The target is an Asp23/Gls24 family protein from Actinomycetes.

Target sequence: MPLPPPAERGATVIPDRVVARIATRVARTALARRAAPPRGGHPEAVAPPDASAATRGGTTRLHLAVDLPYPTDIPGVSLDIQRDVAERVTELTGLPVTEVTVTVRRLVPKAGFARGRVQ

Starting minibinder: GVRIRRGRYIAGYDLGPELEFTLVLIDEDRGIRNIVEITLRRREDLEHMRDNLRWMLRHPRSPEQRRDAEEMLRAVEEFLRRLEEEERQ

Folding the sequences together gives this model.
Amino acid sequence: MPLPPPAERGATVIPDRVVARIATRVARTALARRAAPPRGGHPEAVAPPDASAATRGGTTRLHLAVDLPYPTDIPGVSLDIQRDVAERVTELTGLPVTEVTVTVRRLVPKAGFARGRVQ
Amino acid sequence: GVRIRRGRYIAGYDLGPELEFTLVLIDEDRGIRNIVEITLRRREDLEHMRDNLRWMLRHPRSPEQRRDAEEMLRAVEEFLRRLEEEERQ
């Protein structure tokens, strides 16, 4: 669903849930590009990201909850996701983003990395 | 438990009824505060994080990333050592 143009009228409030849906979609794409499991892994073991947003005083804070495969560069992948989400949210909504928190819910072993794996 | 948040990292340690160990990275990029929180509640999760951090040190991407991984690894290993000492008592 496209969002209304930001300059169509005076003050327009974009609901936090709409901002969060954008963030979720962007985070899912960013995660798939940057932290996809290796070929032959079990992609369903990594749950999709969840996002929330809070807009106050014309700026937006984002919170993302993700699962990451391991081994991975957790700070690097997280920063890449944070940059992608903040840029795209601002592009689509006109709202500056001032904070992005990524909570890593769990680390999921890539195929062949857990001890005792039978494959 | 005490959780300290500053700069690029934090390690927390809770002696309450539940195990909880939190790693926090805080960075600023282009006027945006970026926070990564990792909360580990099981010994197995701490061991997985230790293994991940060791992997990161074998594949460094920048001096900053290496420094962060070294600091996080020290915190995780210290916490694991304390858990082992408590289990032996």

All structures here were predicted, and every effect on binding comes from a computed interface score rather than an experiment.

The first round combined R33K, V36A and I38F in the binder's third strand, and was expected to hurt badly. K33 kept its backbone hydrogen bonds to the target's T98 and V100 but lost arginine's salt bridge to E99. The small A36 hardly reached the target's S78, where valine had rested, while the bulky F38 added target I74 to its contact with V104. The blame could not be divided among the three.

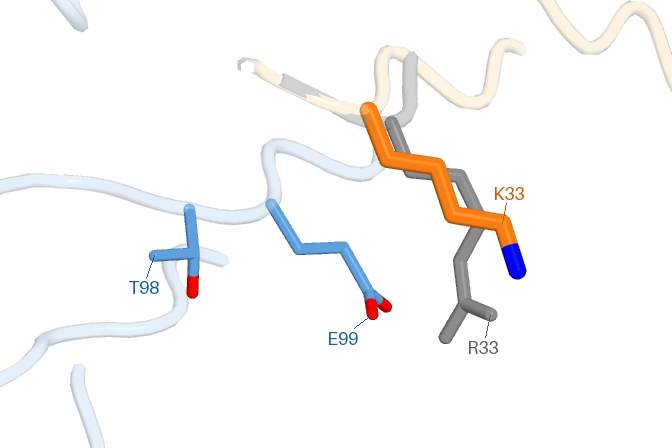
R33K near the target's T98 and E99, with the old side chain gray, the new one orange and target residues blue. Only one of the repeated predictions is pictured each time, with dashes for its possible hydrogen bonds; some don't hold up in repeat predictions, and the text doesn't count them.

Q65R, in the binder's second helix, left the score essentially unchanged and was not kept. Glutamine had only grazed the target's D73, and arginine merely brushed target P75 and L79, with no salt bridge for its new charge.

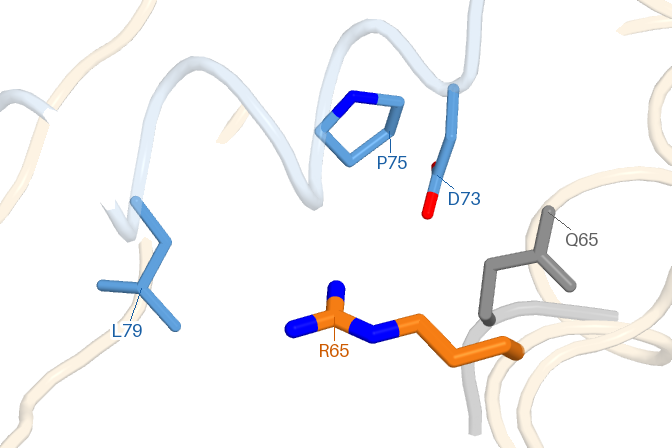
Q65R with the target's D73, P75 and L79.

The next round, E37R in the third strand, was superior by the score and became the working design. Both residues made the same backbone hydrogen bonds to the target's V102 and V104, so the gains lay elsewhere. Binder L25 met target L79, and binder D27 and D45 formed salt bridges with target R83 and R106, respectively. The charge reversal may have shifted how the binder sat.

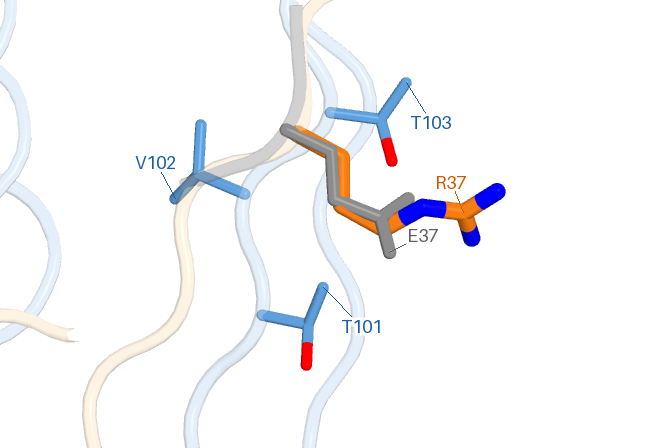
E37R beside the target's T101, V102 and T103.

Together, L25D, R30E and I32Y were expected to hurt. In the binder's second strand, aspartate gave up leucine's hydrophobic contact with the target's L79. In the following loop, E30 removed a positive charge near target R83 but found no partner, and Y32 left target E99 to hydrogen-bond with R83. Binder R33 also lost its backbone bonds to the target, so frayed strand pairing may have contributed.

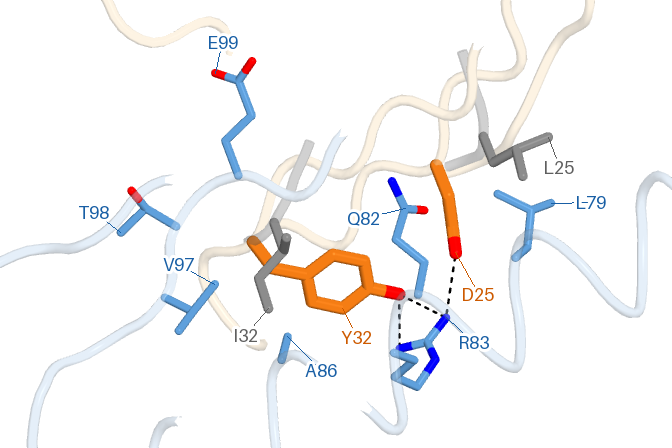
I32Y and L25D among the target's L79, R83 and E99.

R42E, in the loop after the third strand, proved inferior by the score. Arginine had sat near the target's like-charged R106, which might seem to invite an acid, but glutamate made no lasting contact. The contacts that binder L25, D27 and D45 had gained with E37R also disappeared.

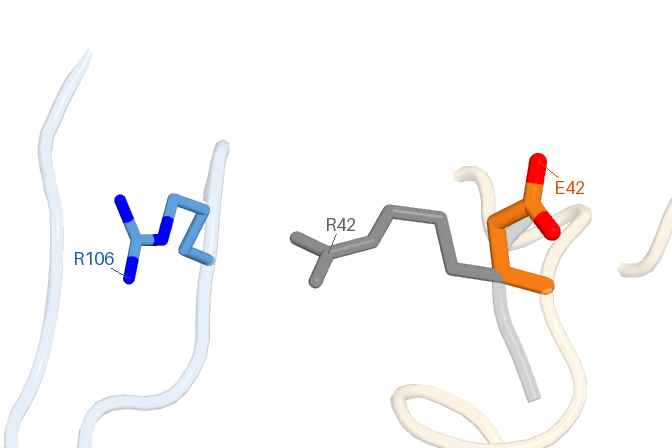
R42E and the target's R106.

Q65R returned, now alongside R37, and was expected to help, so it joined the working design. Here glutamine had hydrogen-bonded to the target's D73, and arginine turned that link into a salt bridge. Binder N52 also reached target L107. The mutation's value apparently depended on a pose that put the acid within reach.

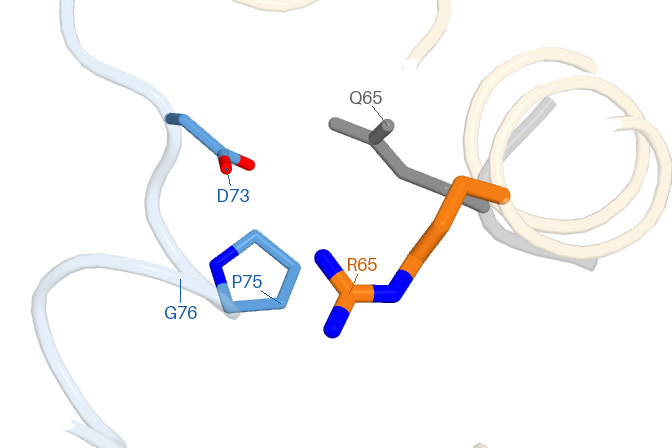
Q65R with the target's D73, P75 and G76.

A round of R30Q, I32V and R33Y, at the entrance to the third strand, came out far inferior by the score. Q30 lost arginine's contact with the target's R83 and its salt bridge to E87, and the shorter V32 only skimmed target E99. Y33 kept the backbone bonds and still touched E99, but could not pair with its charge. No single loss could be held responsible.

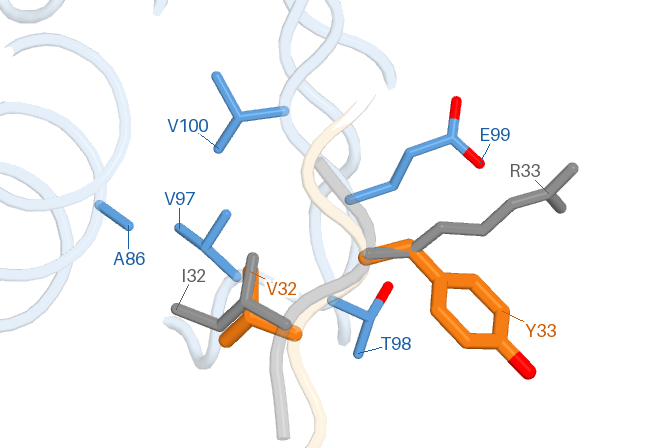
R33Y and I32V near the target's V97, T98, E99 and V100.

L46V, in the binder's first helix, was expected to hurt. Neither residue touched the target consistently, yet binder E44 and D45 lost their salt bridges to target R106, and binder N52 left target L107. Valine is smaller and less suited to a helix than leucine, so it may have disturbed the structure holding those residues.

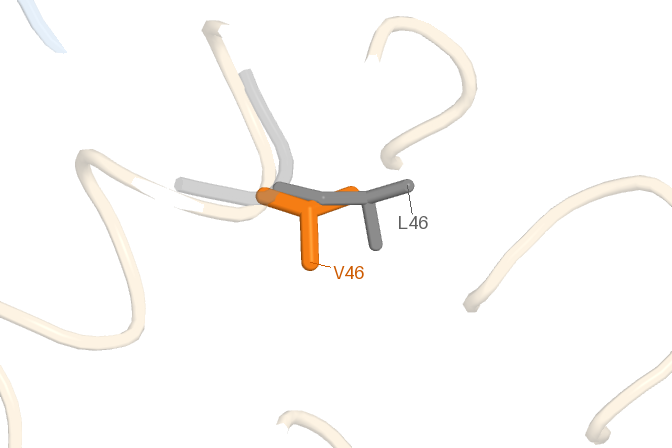
L46V, with no target residue close enough to draw.

The score rated D27E, E44M and R65L together far inferior to the working design. Each cost a salt bridge: loop residue 27 with the target's R83, first-helix residue 44 with target R106, and residue 65 with target D73. L65 settled against target P75 and binder D29 took over R83, but these gains evidently did not compensate.

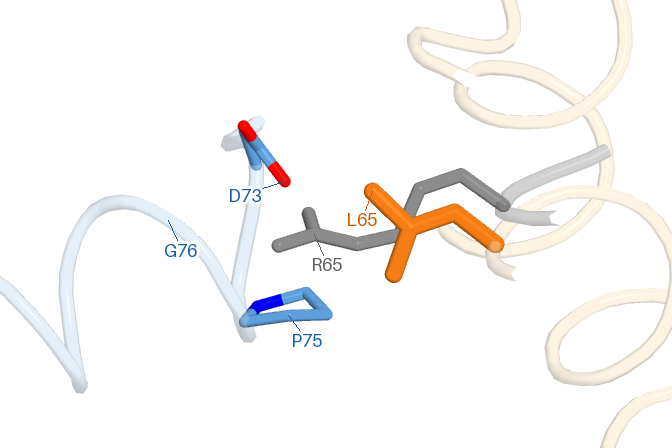
R65L with the target's D73, P75 and G76.

R42Y was expected to hurt as well. Like glutamate, tyrosine removed the positive charge near the target's R106 without making a steady contact, and again binder L25 and D27 lost their hold on target L79 and R83. With both an acid and an aromatic faring worse, R42 may have supported the pose indirectly, though its own contacts did not show how.

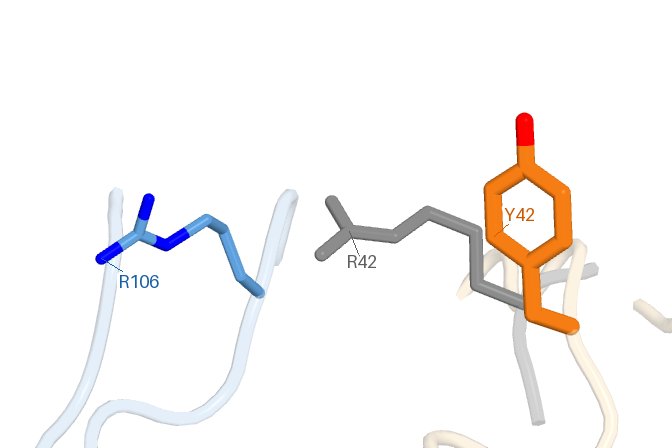
R42Y and the target's R106.

Next came Y13P and I26P in binder loops, with E18D in the second strand. The trio was superior by the score and entered the working design. None of these positions had a steady target contact before or after. However, binder R37 now lay against target T103, and binder T39 hydrogen-bonded to the backbone of target V104, extending the strand pairing, although binder R30 lost its bridge to target E87. The prolines may have stiffened their loops, but no mutation was tested alone.

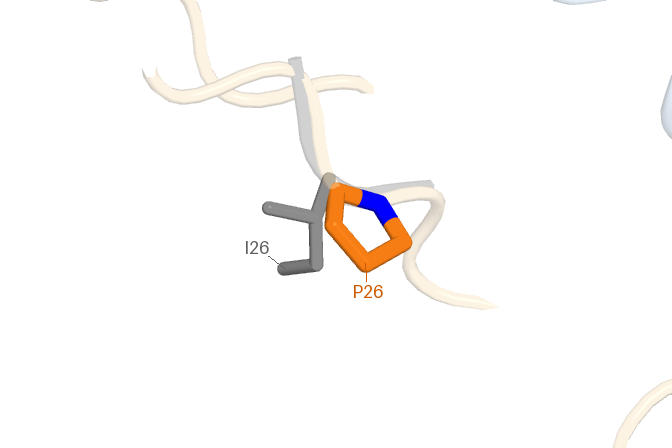
I26P, with no target residue near enough to show.

I38V was expected neither to help nor to hurt and was set aside. Isoleucine had touched the target's I74 and V104, whereas valine reached only V104. A smaller branched hydrophobe, well suited to a strand, seemed sufficient.

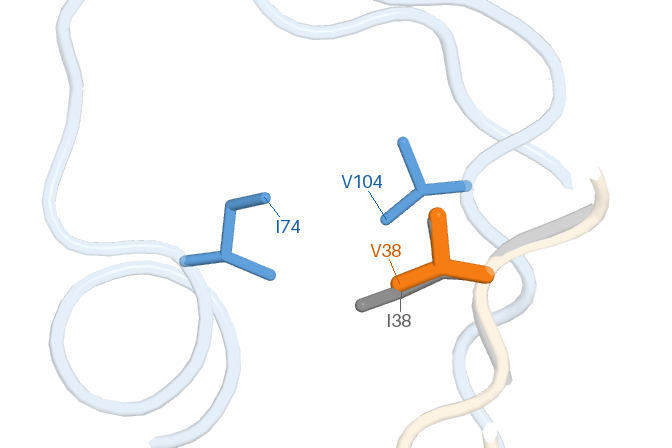
I38V with the target's I74 and V104.

The score was also about level for R61H, in the loop between the binder's helices, so arginine stayed. The shorter, mostly neutral histidine gave up the salt bridge to the target's D73. Binder R65 had its own bridge to that acid, which perhaps made this one dispensable.

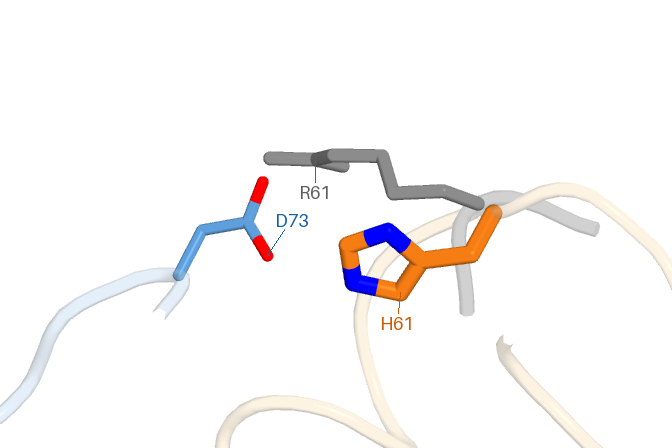
R61H and the target's D73.

Three third-strand mutations, V36R, R37W and T39I, were expected to hurt severely. R36 added contact with the target's P75 and a hydrogen bond to Q82, and W37 spread over target T101 and T103. I39, lacking threonine's hydroxyl, lost the side-chain hydrogen bond to target V104. The main-chain pairing survived, but binder L25 and D27 left target L79 and R83, suggesting that the added bulk displaced neighboring contacts.

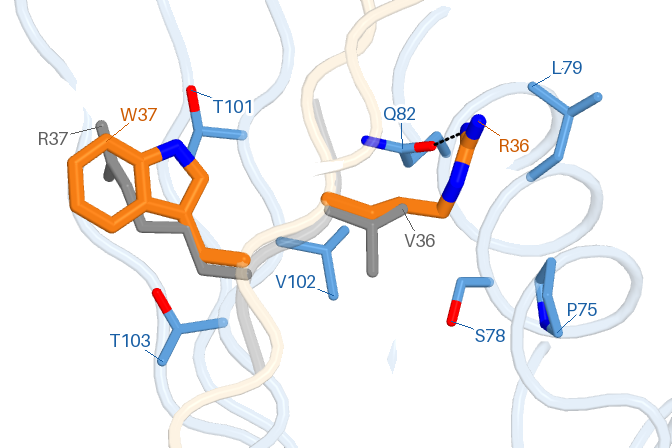
R37W and V36R among the target's P75, S78, Q82, T101 and T103.

R33Q made no real difference to the score and was not adopted. Glutamine lost arginine's contacts with the target's E99, including the salt bridge, but kept the backbone bonds to T98 and V100. Losing that bridge was therefore unlikely to explain, by itself, the large drops in the rounds containing R33K and R33Y.

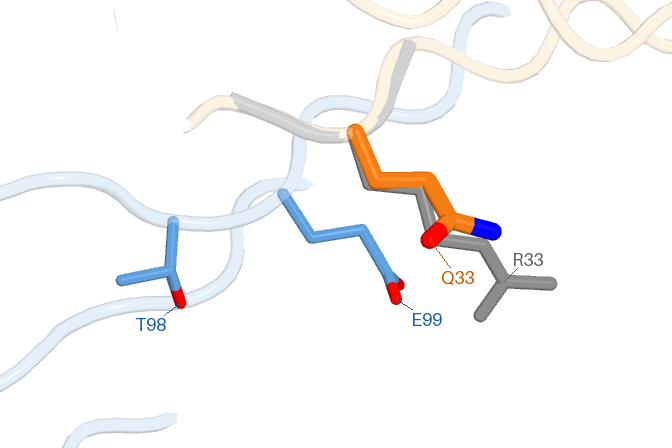
R33Q beside the target's T98 and E99.

With R61K, the expected effect was again negligible, and the working design stood. Lysine kept the positive charge but scarcely reached the target's D73, another sign that this bridge was optional.

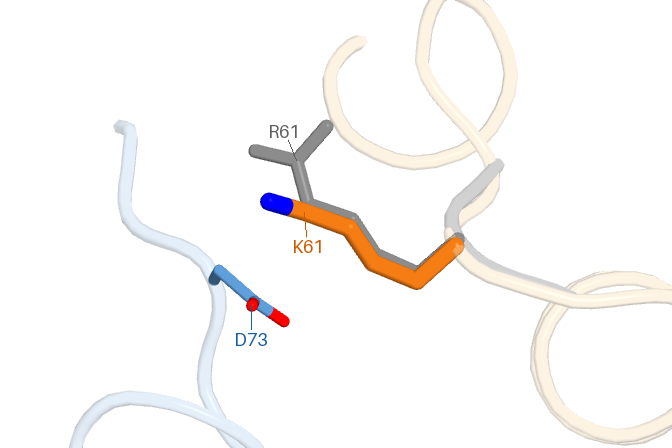
R61K and the target's D73.

D27R was inferior by the score. Aspartate had paired with the target's R83, whereas arginine, sharing its charge, made no stable contact. Binder D29 stepped in to bridge R83, but binder L25 lost target L79 and binder T39 lost a hydrogen bond to target V104. An acid at 27 seemed to help hold this arrangement.

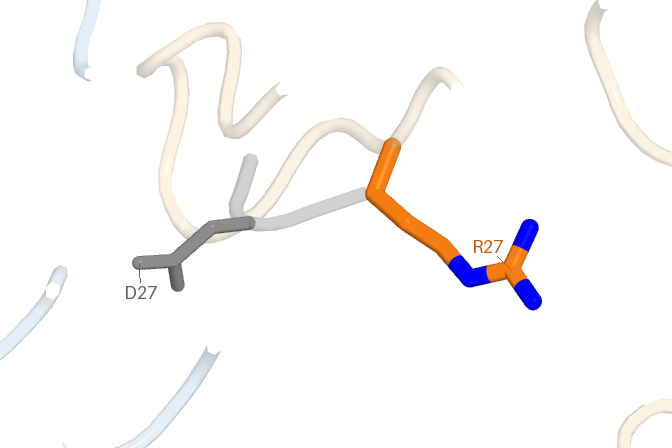
D27R, with the old binder laid onto the new pose and no target residue close enough to draw.

D27E, N52D and R61K together scored about the same as the working design and were not kept. This time E27 held the bridge to the target's R83, and K61 held the one to target D73. In the first helix, D52 retained asparagine's contact with target Y70 and its hydrogen bond to the backbone of T72, but lost L107. Glutamate at 27 could thus be tolerated, at least in this company.

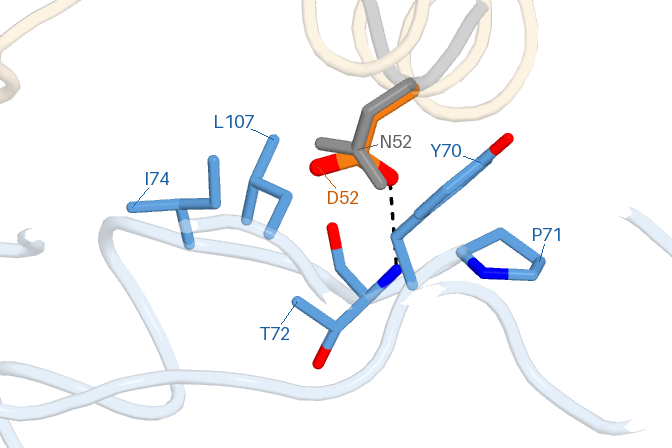
N52D among the target's Y70, T72 and L107.

The best design carried Y13P, E18D, I26P, E37R and Q65R. It was far superior to the start by the score, with a confidently predicted interface.

Final minibinder: GVRIRRGRYIAGPDLGPDLEFTLVLPDEDRGIRNIVRITLRRREDLEHMRDNLRWMLRHPRSPERRRDAEEMLRAVEEFLRRLEEEERQ

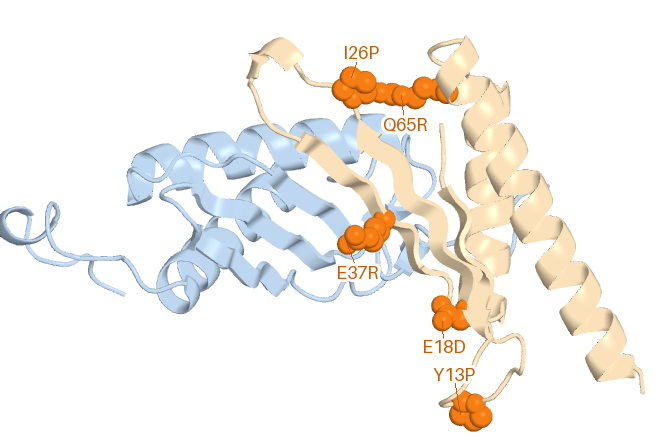
The final complex, with the target pale blue, the binder pale orange and side chains that differ from the start as orange spheres.

For this target, the predictions favor a binder strand, here residues 33 to 39, paired backbone to backbone with the target's T98, V100, V102 and V104. They favor moderately sized hydrophobes along it, as in binder I35, V36 and isoleucine or valine at 38, with arginine over glutamate at 37. Threonine at 39 supplied an extra hydrogen bond. Binder L25, M49, W55 and M56 gave nonpolar cover to the target's P71 to L79 stretch, while binder H48 and N52 met target Y70.

Around that core, the predictions favor an acid at binder 27 for the target's R83 and arginine at binder 65 for target D73, while binder 33 and 61 tolerated the loss of their salt bridges. They argue against a positive charge at 27, against replacing binder R42 merely because it lies near a like charge, and against trimming binder L46. Crowding the paired strand with large side chains and removing several salt bridges at once also look best avoided, though that evidence came only from combined mutations.